Antibody Fv designs against a DUF3828 domain-containing protein

A loop that mixes acidic, basic and nonpolar side chains is an awkward surface to bind, because a partner must accommodate both charges while covering the hydrophobic groups between them. The site studied here, on a DUF3828 domain-containing protein from Hyphomicrobiales, consisted of such a loop and an adjoining helix. All structures and binding effects were computed by a prediction model, not measured in a laboratory.

Target sequence: MNWIGPVIGGALFVAGLLTSAGPGLAAGSDDGFATFWTQFKAAVGKSDQKAVSDMIKYPVLYQDLRRAAEFPVIWKGAFRPAHRACLAKQKPVKDTSPKGVVTYSAFCDSIIYSFAKDESGWKLTDFGVDD

Starting antibody Fv: VH: QVQLVQSGAELKKPGASVKLSCKASGYTFTDNYMSWVKQATGQGLEWIGEIFPETGIAYYNEKFKGRATLTADKSTSTAYMELRSLRSEDSAVYFCARTLSTSSSDIWGTGTTVTVSS VL: DIQMTQSPSSLSASVGDRVTITCKASDHVRKFVAWYQQKPGQAPRLLISGASKLETGVPSRFSGSGTGKDYTLTISSLQPEDFATYYCQQYLEVPLTFGGGTKVEIK

A model of the two together, with the target as the first chain:
């Protein structure tokens, strides 16, 4: 079984040094991620599995292509107590791909949690693996 | 070592229901889908649906969704498929198969023959 | 729903022949394609998953390839035990769907 994370961009290694995190002039640069992140951390911290699953965009790559029915496999592997404690302290890194796609990434215990926005809002869209 | 043992042949009248069983052994039952596949005599394979035993969530082929119900009993490692309002077209062999999202259906039961006749 | 159109529906071949079976998906299936072999009176046997990954215990004369919508099973040198019916399946999204099958018969 091959883990196929979206390692297409170098964004996953660009810790804050390469992030142009300048606030920009306008409050209109608020993309809503901070609100989502607060909600996500709260759900993870409460072990609210339904809420966390609802924040995932399915199908999602976690070791395999996972449909929503398989959320317990994701919870057991990617949201262990150490992961949940780490996520509570993370400040996700924003990255913009060459094609203009904005993502945020958090890194905990060799798992890269990637977030992107679609028509339904922000979602956890990918679980990467640090080789 | 991985084995799927299916229930015995069924003879039914039109309008009845049948509930087929598939007992799994040799692997962690709750970590994999169990699929059900129909094959009428001389015909191809038709996916009925699959269930993830840990959650009890099932996905169905729409053709069967109104008549088929998939369930799983975690305590006995047994999956079930109930098919209601039987017709002669339901006469077939019904397979269960362990289904992995990376490799699809790698272990199959030997099938249960269902015959629907007046 | 993603449909799998398998061709040919049957073929006749001799031992030693190279056999090629194709499946065309109605939408992109991103290599989530499996190939099965079935002999009369038996359950299907998984040969290939992930479009090209040979399953444990399957002879190396079997190979799979493809991307996008177009997928191929090849038997490089047909053996007597390979006379069977072959099915493709997409497993990217539900409902999972099989091709119509290809019966490989002795010439």
């Amino acid at each position: 079984m091959n883990w196929i994370g979206p390692v297409i961009g170098g964004a996953l290694f660009v810790a804050g040094l390469l992030t142009s995190a300048g606030p920009g002039l306008a409050a209109g640069s608020d993309d809503g991620f901070a609100t989502f992140w607060t909600q996500f951390k709260a759900a993870v911290g409460k072990s609210d599995q339904k809420a966390v699953s609802d924040m995932i965009k399915y199908p999602v790559l976690y070791q395999d292509l996972r449909r929503a029915a398989e959320f317990p496999v994701i919870w057991k592997g990617a949201f262990r107590p150490a992961h949940r404690a780490c996520l509570a302290k993370q400040k996700p890194v924003k990255d913009t791909s060459p094609k203009g796609v904005v993502t945020y990434s958090a890194f905990c215990d060799s798992i890269i949690y990637s977030f992107a926005k679609d028509e339904s809002g922000w979602k956890l869209t990918d679980f990467g693996v640090d080789d | 070592q991985v084995q799927l043992v299916q229930s015995g042949a069924e003879l039914k009248k039109p309008g009845a229901s049948v509930k087929l069983s598939c007992k799994a052994s040799g692997y962690t039952f709750t970590d994999n889908y169990m699929s059900w596949v129909k094959q009428a005599t001389g015909q191809g394979l038709e996916w009925i649906g699959e269930i993830f035993p840990e959650t009890g969530i099932a996905y169905y082929n729409e053709k069967f969704k109104g008549r088929a119900t998939l369930t799983a009993d975690k305590s006995t490692s047994t999956a079930y498929m109930e098919l209601r309002s039987l017709r002669s077209e339901d006469s077939a062999v019904y397979f269960c198969a362990r289904t992995l999202s990376t490799s699809s259906s790698d272990i199959w039961g030997t099938g249960t023959t269902v015959t629907v006749s007046s | 729903d993603i449909q799998m159109t398998q061709s040919p529906s049957s073929l006749s071949a001799s031992v030693g022949d190279r056999v090629t079976i194709t499946c065309k998906a109605s939408d992109h299936v991103r290599k989530f394609v499996a190939w099965y072999q079935q002999k009369p009176g038996q359950a299907p046997r998984l040969l290939i998953s992930g479009a090209s990954k040979l399953e444990t215990g399957v002879p190396s004369r079997f190979s799979g390839s493809g991307t996008g919508k177009d997928y191929t099973l090849t038997i490089s040198s047909l053996q007597p035990e390979d006379f069977a019916t072959y099915y493709c399946q997409q497993y990217l999204e539900v409902p999972l769907t099989f091709g119509g099958g290809t019966k490989v018969e002795i010439k």

The prefixes H: and L: mark the binder's heavy and light chains, and target residues have no prefix. Numbering is sequential along each chain.

The first design put glycine in place of H:Phe52 and isoleucine in place of H:Tyr59. The phenylalanine had rested against Ala69 and Glu70, while the tyrosine had contacted Arg67 and Ala69 and hydrogen-bonded to the Ala69 backbone. The variant was predicted to bind far less strongly than the start, which remained the running best. No reliable pose emerged. Removing both rings probably stripped away important packing, although neither mutation was tested alone.

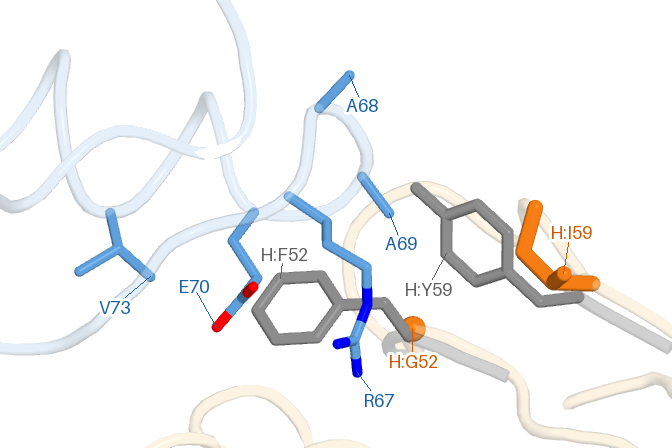
Glycine at H:52 and isoleucine at H:59, overlaid on the earlier pose near Arg67, Ala69 and Glu70, with old side chains gray, new ones orange and target residues blue. Each close-up shows one of several predicted models, with close polar atoms joined by dashes; the text follows the consensus of the predictions, so the two can differ.

Tyrosine in place of H:Phe52 altered the same ring beside Ala69 and Glu70. The prediction was enhanced binding, and this design became the running best. The tyrosine kept both contacts, while H:Ser101 gained packing against Leu65 and lost its hydrogen bond to Asp64. The added hydroxyl may have suited the polar surroundings, but it made no identified bond that would explain the gain.

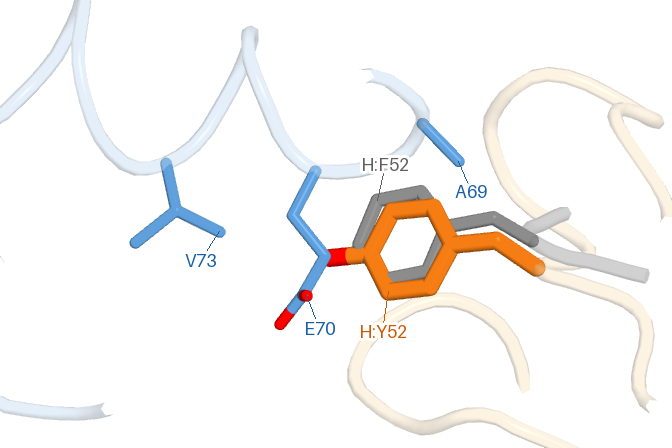
Tyrosine in place of H:Phe52, beside Ala69, Glu70 and Val73.

Next came leucine in place of H:Ile57, which had lain against Ala69, and glutamine in place of L:Leu92, which had grazed Pro59, Leu65 and Arg67. When these entered the running best, modelled binding declined sharply. The binder could not be placed with confidence. Either altered branching beside Ala69 or added polarity near Pro59 and Leu65 could have been responsible.

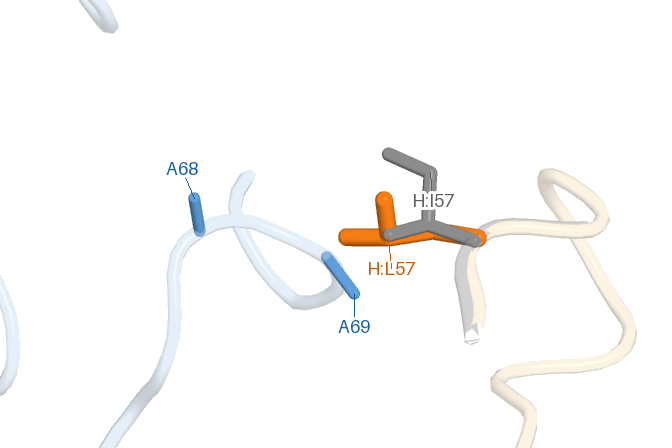
Leucine in place of H:Ile57, overlaid on the earlier pose near Ala68 and Ala69.

Alanine in place of H:Ser101 was paired with isoleucine in place of the lightly engaged L:Leu92. The serine had contacted Asp64 and Leu65 and hydrogen-bonded to the Leu65 backbone. This design underperformed the running best in the prediction. Its pose was uncertain, leaving the lost hydroxyl and the reshaped light-chain residue as possible causes.

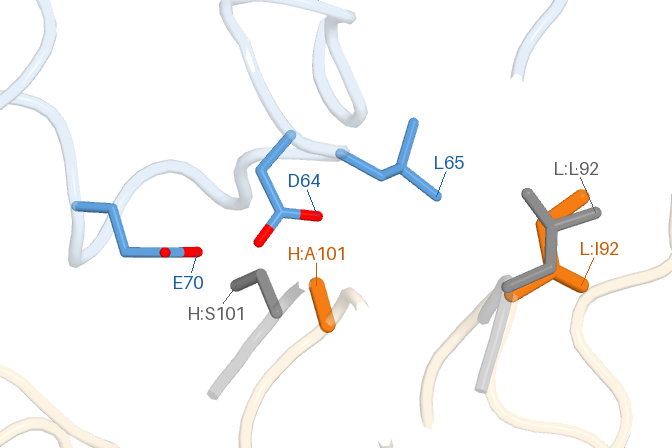
Alanine at H:101 and isoleucine at L:92, with Asp64, Leu65 and Glu70.

Another design carried alanine in place of H:Thr102 and arginine in place of L:Lys31. The threonine had met Asp64 through packing and a backbone hydrogen bond, whereas the lysine had no persistent target contact. Predicted affinity improved, and both mutations were carried forward. The alanine only brushed Asp64 and Leu65, and the arginine remained unengaged. H:Ser101 left Leu65 and hydrogen-bonded to Arg66, and H:Ser103 bonded to Arg67. A smaller residue may have let this heavy-chain loop resettle, although the mutations were not separated.

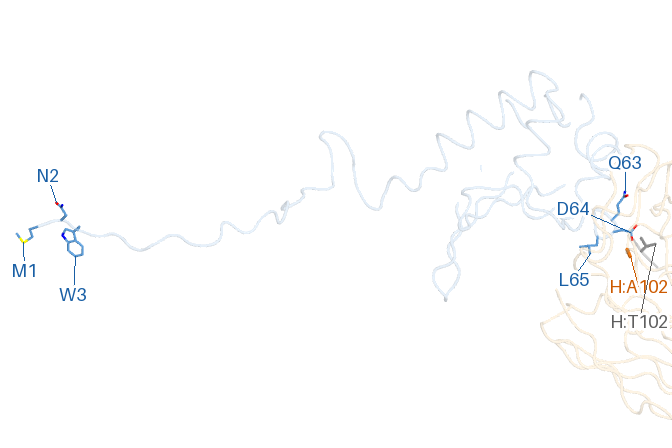
Alanine in place of H:Thr102, near Gln63, Asp64 and Leu65.

Lysine in place of H:Tyr33 was then combined with proline in place of H:Ser103. The tyrosine had covered Ala69 and Glu70 and hydrogen-bonded to the latter, and the serine had bonded to Arg67. The binder was expected to bind more strongly and became the running best. In a shifted pose, the lysine formed a salt bridge with Glu70, a backbone hydrogen bond with Asp64 and a bond to the Leu65 backbone, despite lying near the positive Arg67. The proline made no lasting contact. H:Asn32 gained a hydrogen bond to Asp64, H:Tyr52 moved from Ala69 and Glu70 to Arg66 and Val73, and H:Thr55 lost its bond to Ala69. Charge pairing, a stiffer loop or both may have helped.

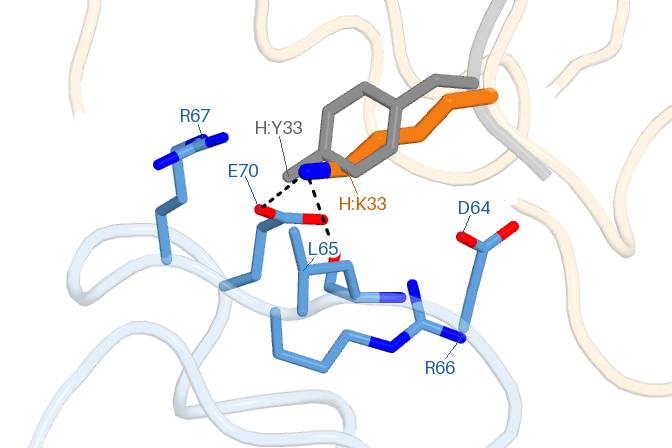
Lysine in place of H:Tyr33 near Asp64, Leu65, Arg67 and Glu70, with the old binder overlaid on the new pose.

Tyrosine in place of H:Asn32 changed a residue that now hydrogen-bonded to Asp64. The prediction was reduced binding. The ring only skimmed Gln63 and Asp64, suggesting that the compact amide had been better positioned to meet the carboxylate.

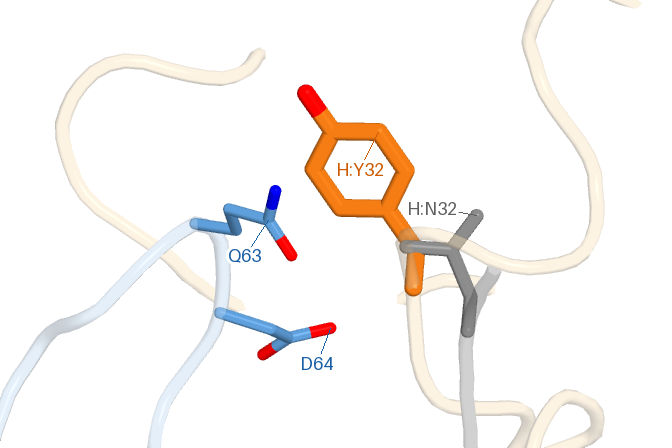
Tyrosine in place of H:Asn32, beside Gln63 and Asp64.

Leucine in place of L:Arg30 replaced a side chain that had lain against Lys57 despite their shared positive charge. With this mutation, computed binding declined steeply. No dependable pose was found. Any relief of repulsion was apparently outweighed by something the arginine had supplied.

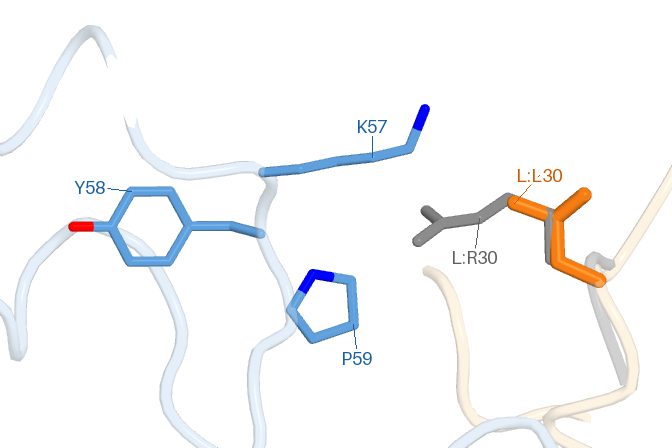
Leucine in place of L:Arg30, overlaid on the earlier pose near Lys57, Tyr58 and Pro59.

Asparagine in place of L:Arg30 made the same neighbor of Lys57 short, neutral and polar. The design was predicted to fall far short of the running best. The asparagine had no stable target contact, although L:Phe32 gained packing against Leu65. Since both replacements fared badly, arginine's reach or charge seemed to matter more than polarity alone.

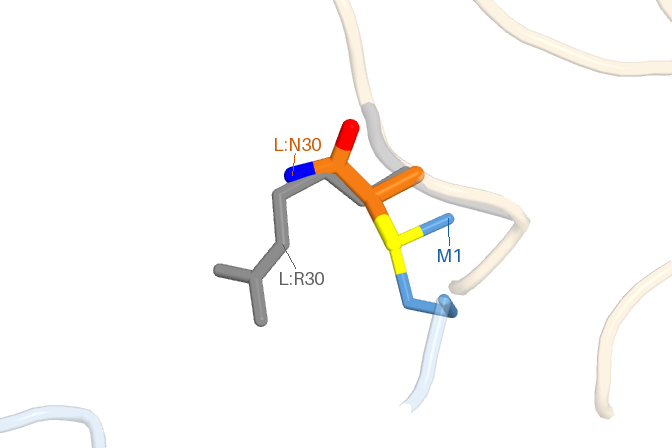
Asparagine in place of L:Arg30, with Met1 drawn and the old binder overlaid on the new pose.

Tyrosine in place of H:Lys33 was next combined with leucine in place of L:Arg30. The lysine had engaged Asp64, Leu65 and Glu70, and the arginine had touched Lys57. Predicted affinity showed a large decline. The pose shifted, returning H:Tyr33 and H:Tyr52 to Ala69 and Glu70 and breaking the bond from H:Asn32 to Asp64, while the leucine found no steady partner. Because that leucine had been damaging alone, the decline could not be assigned to the tyrosine.

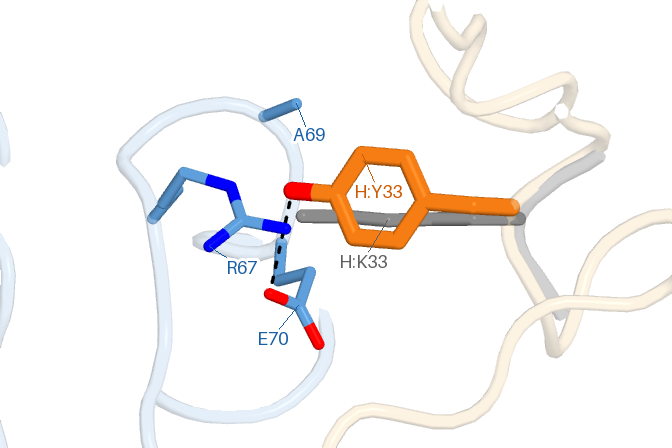
Tyrosine in place of H:Lys33 near Arg67, Ala69 and Glu70, with the old binder overlaid on the new pose.

Phenylalanine in place of H:Tyr59 came with valine in place of L:Leu92. In the running best, the tyrosine contacted Arg67 and Glu70 and hydrogen-bonded to Glu70, while the leucine touched Pro59 and made a backbone hydrogen bond to Arg67. The variant was modelled to bind much less strongly. It had no trustworthy pose. Loss of the hydroxyl, shorter reach toward Pro59 or both could have accounted for this.

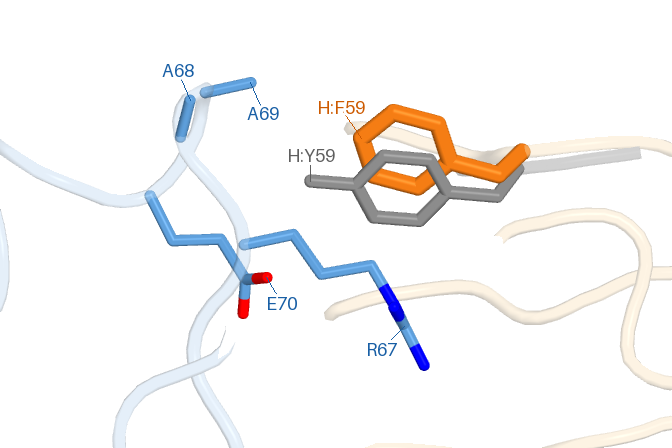
Phenylalanine in place of H:Tyr59, overlaid on the earlier pose near Arg67, Ala69 and Glu70.

Aspartate in place of H:Leu100, which had grazed Asp64, accompanied asparagine in place of L:Leu92, the partner of Pro59 and Arg67. The prediction was greatly reduced binding. The asparagine kept the backbone bond to Arg67 but lost Pro59, and the aspartate still only brushed Asp64. As the pose shifted, H:Pro103 met Leu61 and Leu65, H:Ala102 left Leu61, H:Asn32 released Asp64 and H:Glu50 approached Glu70. Lost nonpolar packing and an extra acid near Asp64 were both plausible costs.

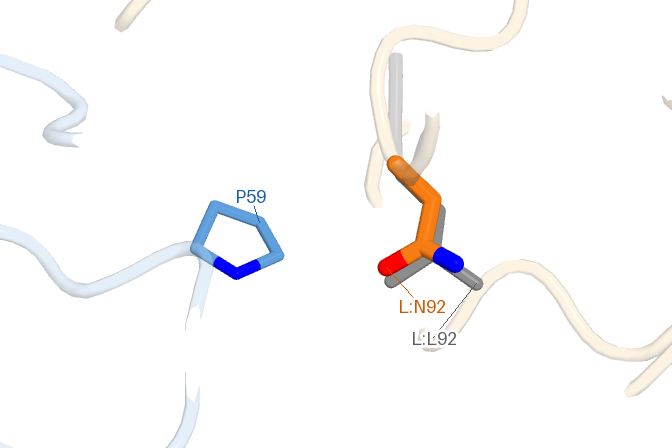
Asparagine in place of L:Leu92, beside Pro59.

Leucine in place of L:Phe32 exchanged a ring that had rested on Pro59 for a branched side chain. When it was introduced, modelled binding declined sharply. The leucine scarcely reached Pro59, and H:Asn32 lost its bond to Asp64. Aromatic faces pack well against proline, and leucine probably could not supply the same surface.

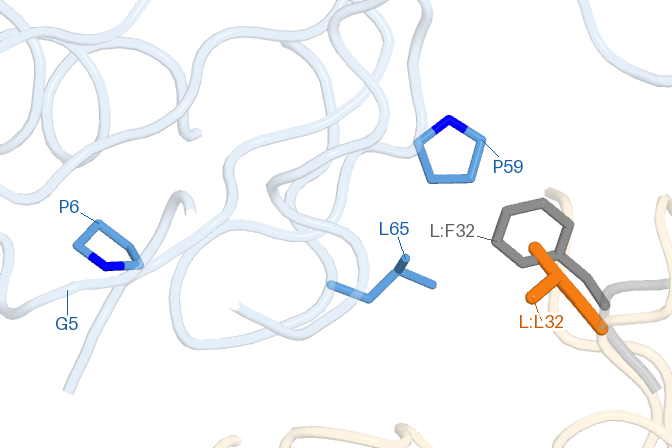
Leucine in place of L:Phe32, near Pro59 and Leu65.

Aspartate in place of H:Met34 and proline in place of H:Ser105 changed residues with no sustained target contact. The design outperformed the running best in the prediction and replaced it. Neither new residue engaged the target, but the pose moved. H:Asp31 formed a salt bridge with Lys76, H:Tyr52 regained Ala69, and H:Glu50 came near the like-charged Glu70. H:Asn32 lost its bond to Asp64, and H:Lys33 its bonds to Asp64 and Leu65. The benefit was presumably indirect, perhaps through loop shape, and could not be credited to either mutation alone.

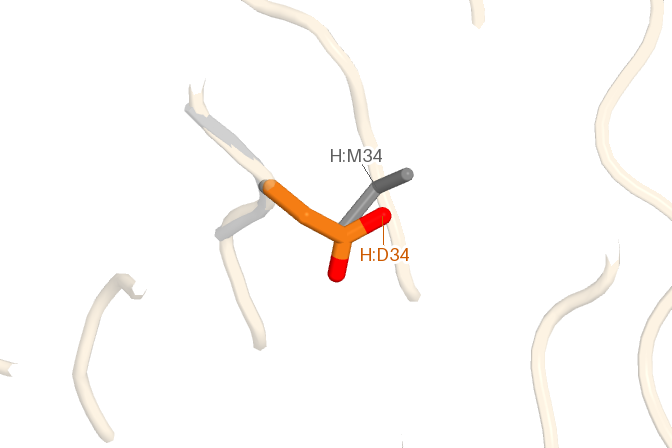
Aspartate in place of H:Met34, with the old binder overlaid on the new pose and no target residue close enough to draw.

Threonine in place of H:Pro53 altered another residue without a steady target partner. Predicted affinity declined from the running best. The threonine was also unengaged, but the pose shifted, H:Tyr52 moved from Ala69 toward Asp64 and Leu65, and the salt bridge to Lys76 disappeared. The proline may have held its loop in a favorable shape.

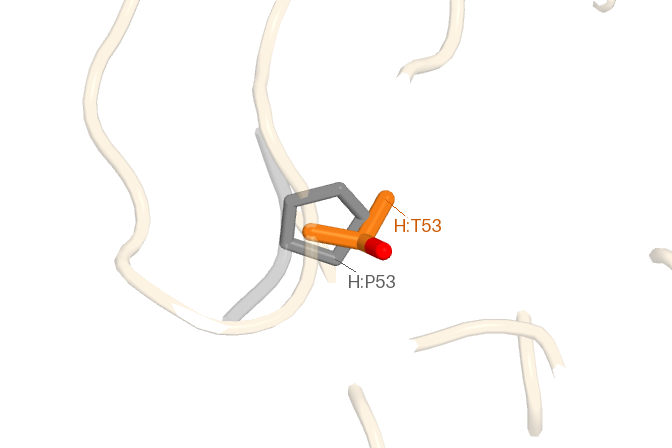
Threonine in place of H:Pro53, with the old binder overlaid on the new pose and no target residue within drawing range.

Arginine in place of H:Glu50 reversed a charge that had paired with Arg67 while lying near Glu70. The binder was expected to bind far less strongly. No pose could be assigned reliably. Trading a salt bridge for a bulky positive group facing Arg67 probably cost more than any attraction to Glu70 returned.

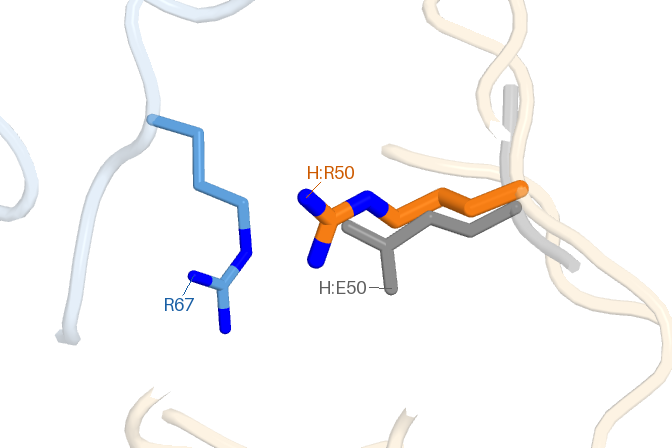
Arginine in place of H:Glu50, overlaid on the earlier pose beside Arg67.

Tyrosine in place of H:Pro103 enlarged a residue that now rested against Gln63. The prediction was much weaker binding. The tyrosine kept that contact, but the pose moved. H:Lys33 recovered its bonds to Asp64 and Leu65 while nearing Arg67, H:Asp31 lost Lys76, and H:Tyr52 left Ala69 and Glu70. Added bulk or a freer backbone may have displaced the wider interface.

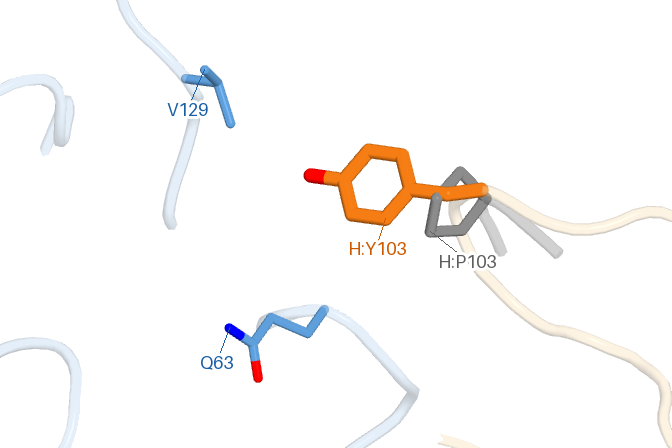
Tyrosine in place of H:Pro103 near Gln63 and Val129, with the old binder overlaid on the new pose.

The best design overall was the one that introduced H:Asp34 and H:Pro105, having inherited H:Lys33, H:Tyr52, H:Ala102, H:Pro103 and L:Arg31. It was predicted to bind far better than the start, with a confidently modelled interface.

Its sequence: VH: QVQLVQSGAELKKPGASVKLSCKASGYTFTDNKDSWVKQATGQGLEWIGEIYPETGIAYYNEKFKGRATLTADKSTSTAYMELRSLRSEDSAVYFCARTLSAPSPDIWGTGTTVTVSS VL: DIQMTQSPSSLSASVGDRVTITCKASDHVRRFVAWYQQKPGQAPRLLISGASKLETGVPSRFSGSGTGKDYTLTISSLQPEDFATYYCQQYLEVPLTFGGGTKVEIK

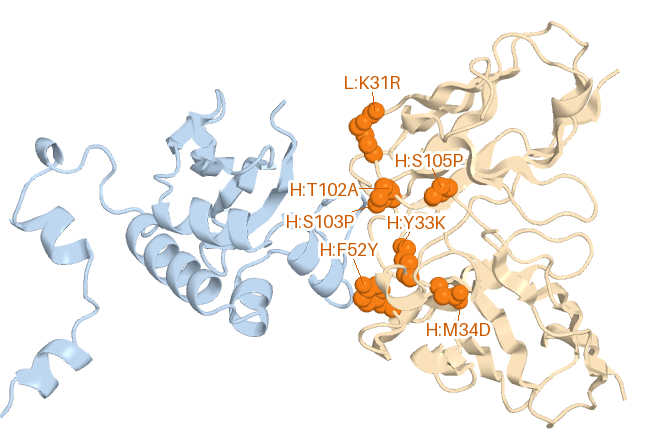
The whole final complex, with the target pale blue, the binder pale orange and side chains that differ from the start as orange spheres.

The predictions favored a binder that surrounded Arg67, with an acid at H:50, packing from H:Tyr59 and L:Val94, and backbone hydrogen bonds from L:Tyr91 and L:Leu92. They favored tyrosine at H:52 across Ala69, Glu70, Pro72 and Val73, supported by H:Glu54, H:Thr55 and H:Ile57, with an acid at H:31 reaching Lys76. Compact residues at H:101 to H:103 fitted against Gln63, Asp64 and Arg66, and aromatic rings at L:32 and L:91 covered Leu65. Outside these contacts, the predictions preferred proline at H:53, asparagine at H:32 and arginine at L:30. They argued against arginine at H:50, tyrosine at H:103 and loss of the ring at L:32. Every design that replaced H:Tyr59 or L:Leu92 was also disfavored, although each carried a second mutation that may have shared the blame.